Side-chain substitutions in a minibinder for an HxlR-type protein

The target is an HTH hxlR-type domain-containing protein from Bacteroidota: MGKSNFKSEPGIERQLALQDALDILRGKWKILILRSLYLYGTMRFKDLLEASKNITPKVLSNELQQLELNLLITRTVNNTKPITVSYELTNHAIETLPVIKALIEFGLKHRKKIKDN

The starting design is a minibinder of 94 residues: SKEKAVELFEKAKEEMKDNANEPLYKEFLEKAEKFVKDFYFDPENDKTDEENVAEILEMRRILNKIKIKDPSQKKAVEAGGELARYMIEDVFNN

The predicted pose of the binder on its target:
């Protein structure tokens, strides 16, 4: 097997993958927005603004743009009067479910650790 | 809880009864009933959380295709949405 060293840098690839995941999901709002879309399905911009207490419209728009660019949500312009914009999860976004659950489980363990001290 | 999921399923079924022969309502009710049986009542069910969420998202896509023309259809879609939201939350807590 003279070419088995094709796999010669798995540590670098894993480090870059971790950096990508952090970049895609970084900040206070992206995971919370994803959780809202899991719970409530398709949401308009106004609904996400209300669900994401204290977010500004400019920040929400930027967060949604990044989630769309990373293929986690789709944006639909609705034929309503006035025109509305809706967002929903992609199938690719299902890959975030174990990440969100792991964050919740760690948070629960951490809260217990702090309470017990 | 399985008891609350059955309650919400029966509520959705009741709210949909006047439209239950329409294809989208029939498809939703069939998928929802199967999901409730599989997720809450089948101890040999081996679906992953990802597979469970994907099924619930499909149920929501069915609801989104329903064109609401009167208040009874609005109530029906809202009841279906309430069931779907409850089941998603249970998958998150599974």

The site combines a largely nonpolar helical surface, made of target Y38, L39, Y40, I94, L97, P98 and I100, with the positively charged R35 and K101 and a loop carrying G41 and T42. The binder meets it with helices 3 and 4. All structures and binding effects described here are predicted by computation, and none is an experimental result. Each design is made from the template, the best sequence so far, and compared with it. The starting design is the first template.

The first design, L57E/E89F, is computed to be strongly unfavorable. In the template, binder L57 in helix 3 rests against target I94, and binder E89 in helix 4 against target L39. The variant cannot be placed reliably on the target. Burying a carboxylate where leucine met a nonpolar side chain is a plausible cause, although this design does not separate the two substitutions.

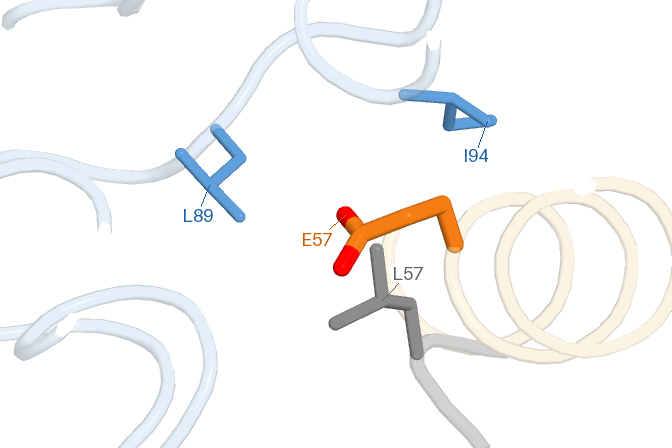
Binder L57E beside target L89 and I94, with the old side chain in gray, the new one in orange and target residues in blue. Each close-up shows one of several predicted models, with close polar atoms joined by dashes; some don't hold up in repeat predictions, and the text doesn't count them.

A54I/R60W/R61S, all in helix 3, is computed to be neutral and is not kept. Binder R60 hydrogen bonds to the backbone of target Y38 and L39; tryptophan retains the L39 bond and lies along target L39, Y40 and G41. Binder I54 only grazes the target, and S61 gives up the bond to target N91. Elsewhere, binder E89 gains a salt bridge to target R35 while packing on target I94 and P98 thins, so gains and losses may cancel.

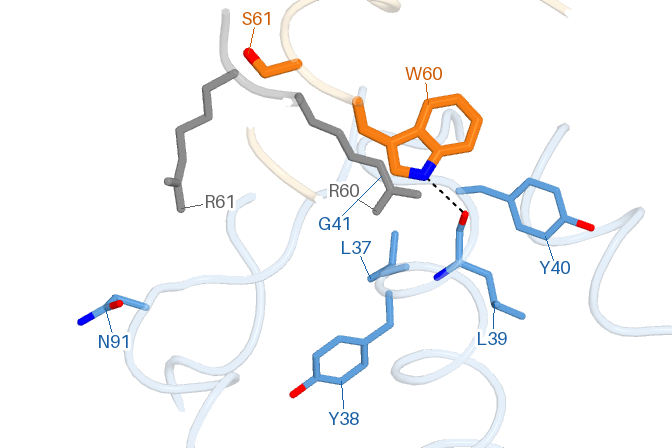
Binder R60W/R61S with target L37 through G41 and N91.

On its own, E89F makes little computed difference, and the template stays. The glutamate touches target L39, whereas the phenylalanine finds no lasting partner. This contact therefore seems dispensable, which points to L57E as the likelier source of harm in the first design.

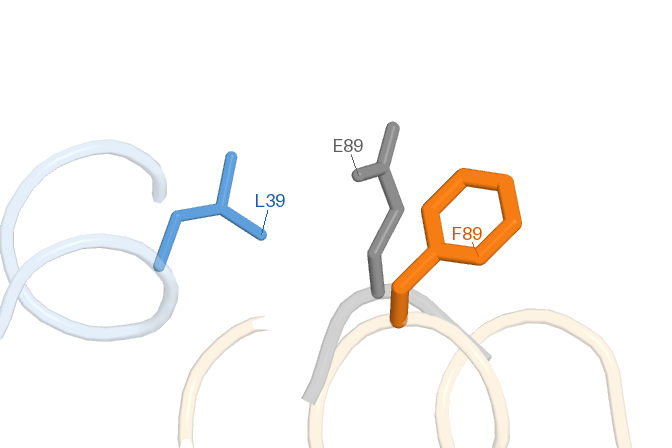
Binder E89F and target L39.

For R60I/R85F, the computed effect is strongly unfavorable. No dependable complex is predicted. An isoleucine side chain cannot make the hydrogen bonds that binder R60 offers the target backbone, and phenylalanine replaces the flexible binder R85 of helix 4, which lay against target L39 and Y40. Either change could be responsible.

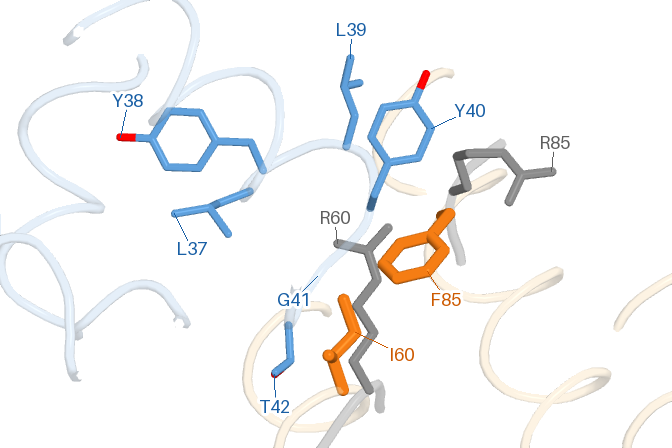
Binder R60I/R85F with target L37 through T42.

D49Y/V91T is also computed to be highly unfavorable, with no well-defined binding mode. Both original residues engage target K101, binder D49 in helix 3 through a salt bridge and binder V91 in helix 4 through its backbone. Tyrosine removes the complementary charge. Threonine retains the backbone group, but its polar side chain might unsettle local packing.

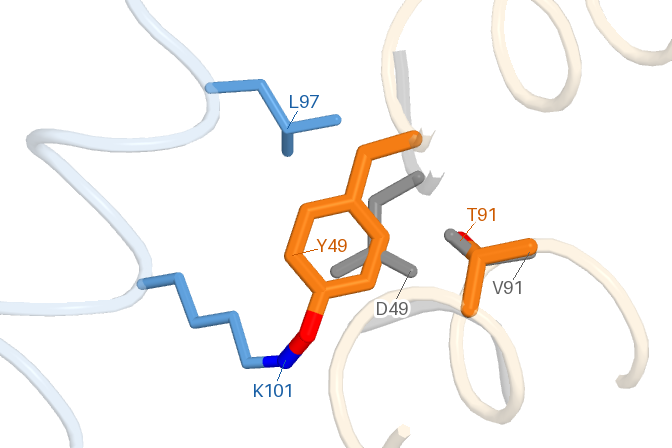
Binder D49Y/V91T near target L97 and K101.

The helix 3 design D49T/E50K/N64E is computed to be unfavorable. In the template, binder D49 pairs with target K101, binder E50 lies on target I94 and P98, and binder N64 hydrogen bonds to target T42. The new contacts are too uncertain to read, but removing two acids and adding a lysine near target K101 would be expected to weaken electrostatic attraction.

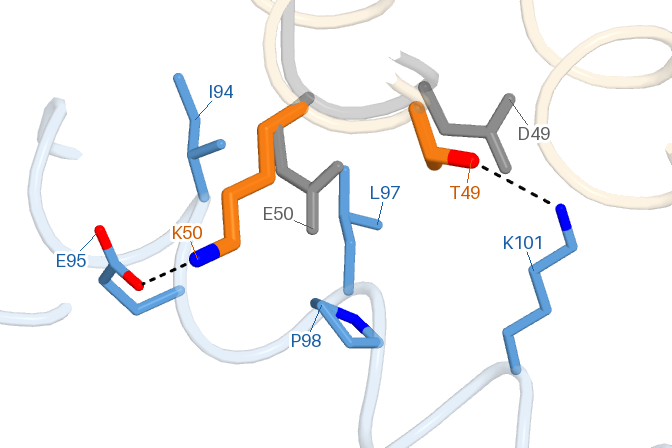
Binder D49T/E50K with target I94, P98 and K101.

With E50F/V53W, the computed result is very unfavorable, and the binder has no reliable position. Binder V53 in helix 3 sits against target Y38 and L97, where tryptophan may be too large to fit. Phenylalanine at binder position 50 adds further bulk by target I94 and P98. A nonpolar surface does not necessarily have room for larger nonpolar side chains.

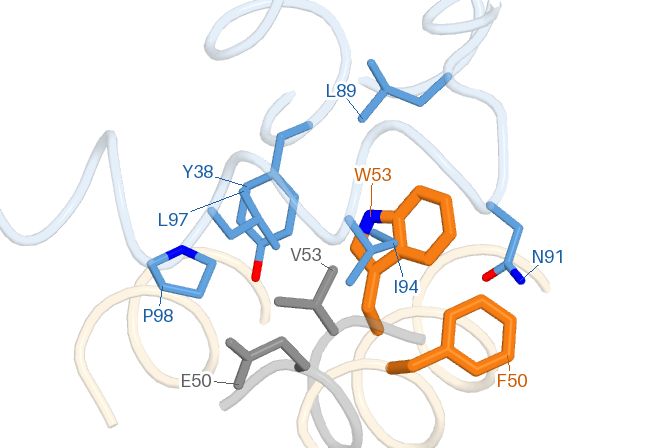
Binder E50F/V53W with target Y38, I94, L97 and P98.

I88M is computed to be favorable and becomes the template. Binder I88 in helix 4 contacts target Y38 and L39, while methionine here contacts only Y38. Binder R85 also loses target L39, but binder F92 now reaches target R35 and I104. The unbranched, flexible methionine may help by letting the neighboring ring settle more fully into the site.

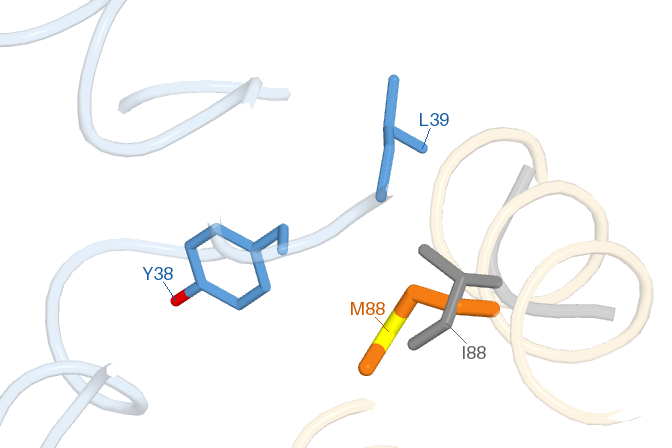
Binder I88M beside target Y38 and L39.

On this template, R60N/F92Y is computed to be strongly unfavorable. The shorter binder N60 still touches target G41 but loses the hydrogen bonds to the backbone of target Y38 and L39. In helix 4, binder Y92 keeps target Y38 and L97 while losing R35, I100 and I104. Both helices thus lose contacts, and the cost cannot be divided between them.

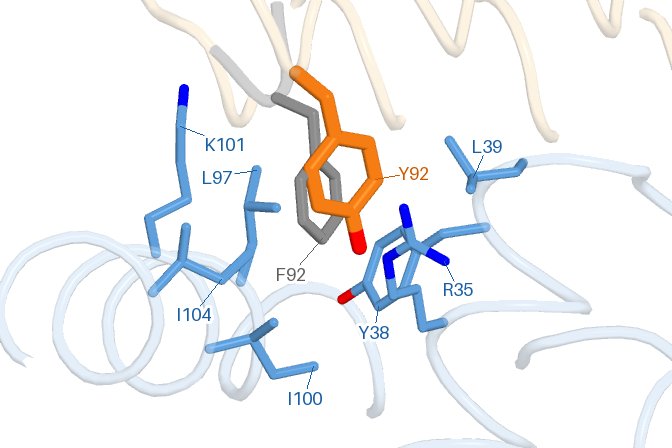
Binder F92Y among target R35, Y38, L97, I100 and I104.

D49E/M88R/N94S has a highly unfavorable computed effect and yields no trustworthy complex. Arginine brings a charge to where binder M88 lay on target Y38. Glutamate keeps the charge of binder D49 but lengthens its reach toward target K101, which also bonds to the backbone of binder N94 in the terminal loop. Burial of the arginine is one possible explanation.

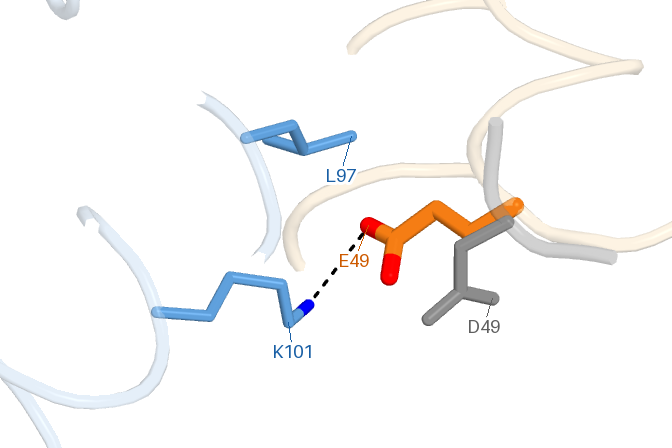
Binder D49E with target L97 and K101.

A54L/R60H is computed to be strongly favorable, and both substitutions enter the template. Binder L54 packs against target I94, which alanine scarcely reached. Binder H60 hydrogen bonds to the backbone of target L39 and Y40 and lies along L39 through G41. Binder L57 shifts from target I94 to target Y38 and L89, and binder N64 packs against target T42, although contacts with target P98 and N91 are lost. Helix 3 appears to seat differently, an effect that either substitution could drive.

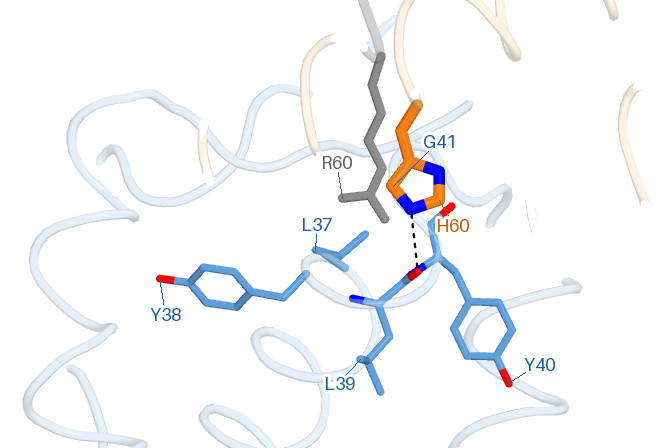
Binder R60H along target L37 through G41.

V53A/L54A/N64H is computed to be favorable and is carried forward, returning binder position 54 to alanine. Binder A53 only brushes target Y38 and L97, and binder A54 does likewise at target I94. Binder H64 stays against target T42 and adds a hydrogen bond to target N78. Meanwhile binder E50, L57 and F92 pick up target P98, I94 and L39, respectively, as binder H60 loses its packing on L39. The new bond, a closer approach allowed by smaller side chains, or both may account for the gain.

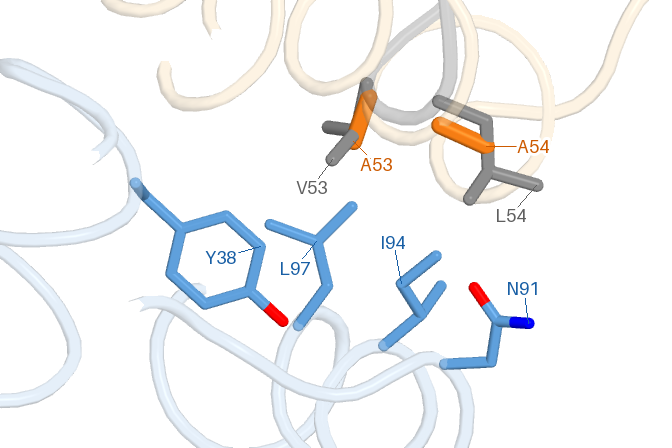
Binder V53A/L54A with target Y38, N91, I94 and L97.

F92M is computed to be about neutral, so phenylalanine stays. Binder M92 keeps target Y38 and L97 and exchanges L39 and I100 for R35. A flexible nonpolar side chain can apparently stand in for the aromatic ring.

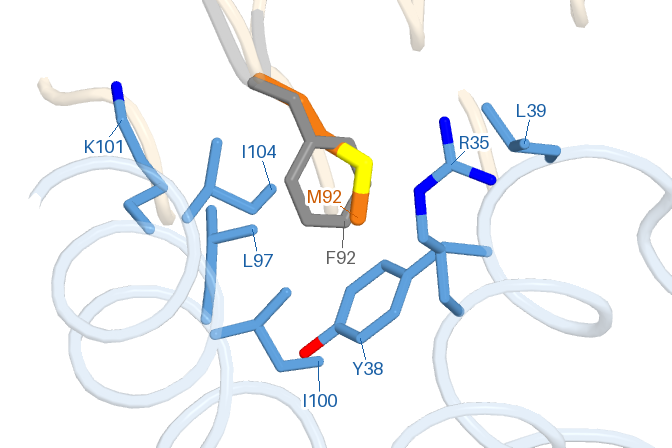
Binder F92M among target R35, Y38, L39, L97 and I100.

The computed effect of F92Y alone is strongly unfavorable. Binder Y92 retains target Y38, L97 and I100, loses L39, and adds R35 and I104, so the contacts do not explain the penalty. Since phenylalanine and methionine both serve, a reasonable inference is that the added hydroxyl is costly to accommodate in these mostly nonpolar surroundings.

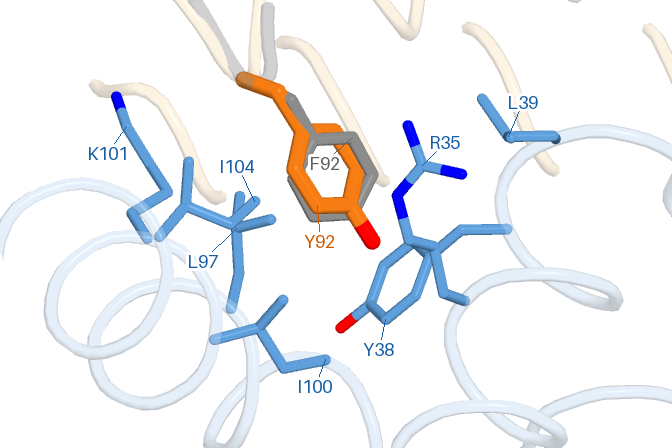
Binder F92Y with target R35, Y38, L39, L97, I100 and I104.

F92Y/N94Y is likewise computed to be very unfavorable. Binder Y92 keeps the partners of phenylalanine and also touches target K101. However, binder Y94 loses the backbone hydrogen bond to that lysine, and binder E89 no longer packs against target L39. F92Y suffices for a large penalty, so the role of N94Y is unclear.

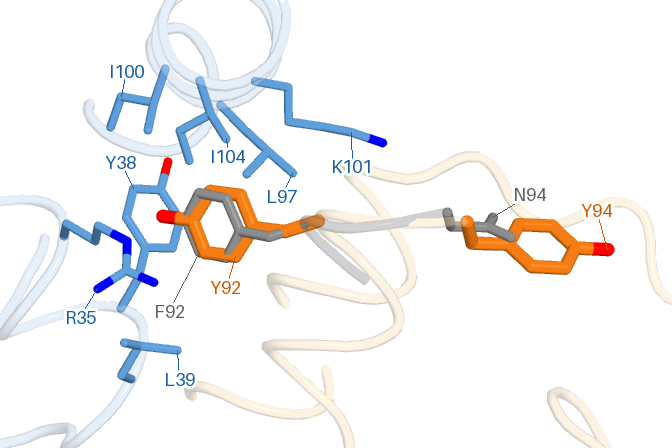
Binder F92Y/N94Y near target Y38, L39, L97, I100 and K101.

A54M/R61A/R85P is computed to be unfavorable. Binder M54 packs against target I94 as binder L57 loses it, binder A61 lacks the arginine's contact with target E88, and binder H64 loses its bond to target N78. Binder P85 still meets target L39 and Y40, but proline lacks an amide hydrogen and may strain helix 4. Added contacts from binder H60 and F92 evidently do not compensate.

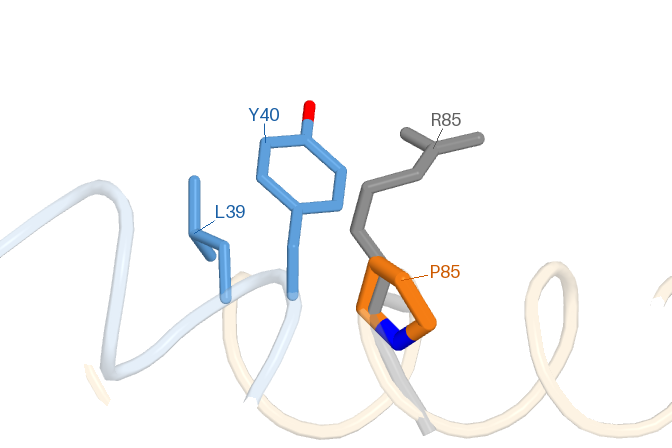
Binder R85P beside target L39 and Y40.

For A53E/R61K/E89K, the computed outcome is strongly unfavorable, with no credible bound arrangement. Binder E53 puts a charge beside target Y38 and L97, and binder K89 turns a salt bridge with target R35 into a potential repulsion. Either seems more disruptive than the conservative R61K near target E88, though none is tested alone.

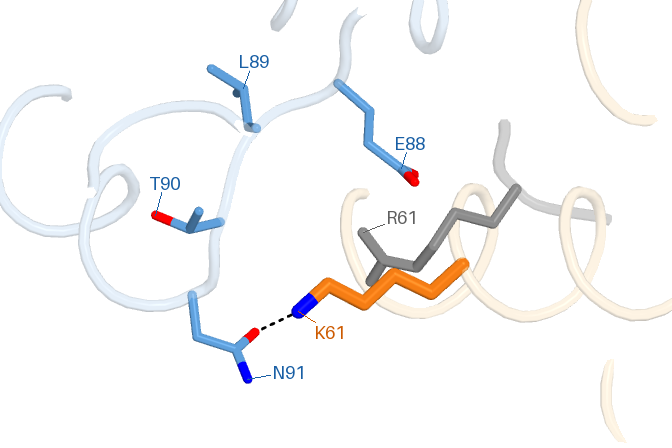
Binder R61K with target E88 through N91.

D49V/H60S/N94A is computed to be highly unfavorable. Binder V49 touches target L97 and K101 but cannot form the salt bridge. Binder S60 hardly reaches target G41 and loses the bond to the L39 backbone, while binder H64 and I68 lose their contacts with target N78. Binder A94 preserves the backbone bond to target K101, which makes the other two substitutions the likelier causes.

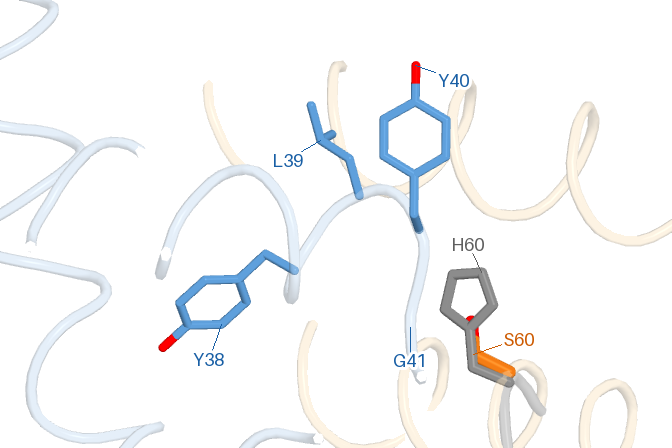
Binder H60S beside target Y38 through G41.

The best design overall carries V53A/R60H/N64H/I88M and is computed to be far more favorable than the start. Its sequence is: SKEKAVELFEKAKEEMKDNANEPLYKEFLEKAEKFVKDFYFDPENDKTDEENAAEILEMHRILHKIKIKDPSQKKAVEAGGELARYMMEDVFNN

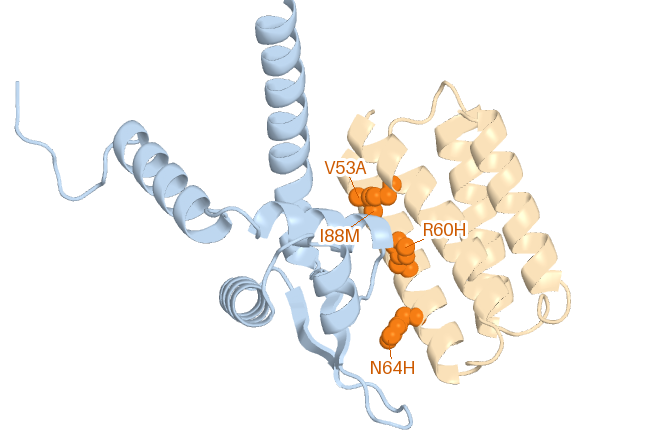
The whole final complex, with the target in pale blue, the binder in pale orange and side chains that differ from the start as orange spheres.

The predictions favor a nonpolar center with polar contacts around it. In the confidently modelled final interface, binder L57 covers target Y38, L89 and I94, binder M88 covers target Y38 and L39, and binder F92 covers target Y38, L39, L97 and I100. On the binder, leucine suits position 57, methionine is preferred to isoleucine at 88, and either phenylalanine or methionine serves at 92. Binder positions 53 and 54 can remain small.

Around this center, the favored binder has aspartate at 49 to pair with target K101, which also bonds to the backbone of binder V91 and N94. Binder position 60 appears to need a side chain that can both bond to the target backbone at L39 and lie along the adjoining residues, as histidine, arginine and tryptophan do. Histidine at binder position 64 extends the interface to target N78.

The clearest substitution to avoid is tyrosine at binder position 92. Designs with several substitutions also argue, less directly, against a charge at binder position 53, 57 or 88, a very large residue at 53, a short or purely aliphatic one at 60, replacement of D49, and proline within helix 4.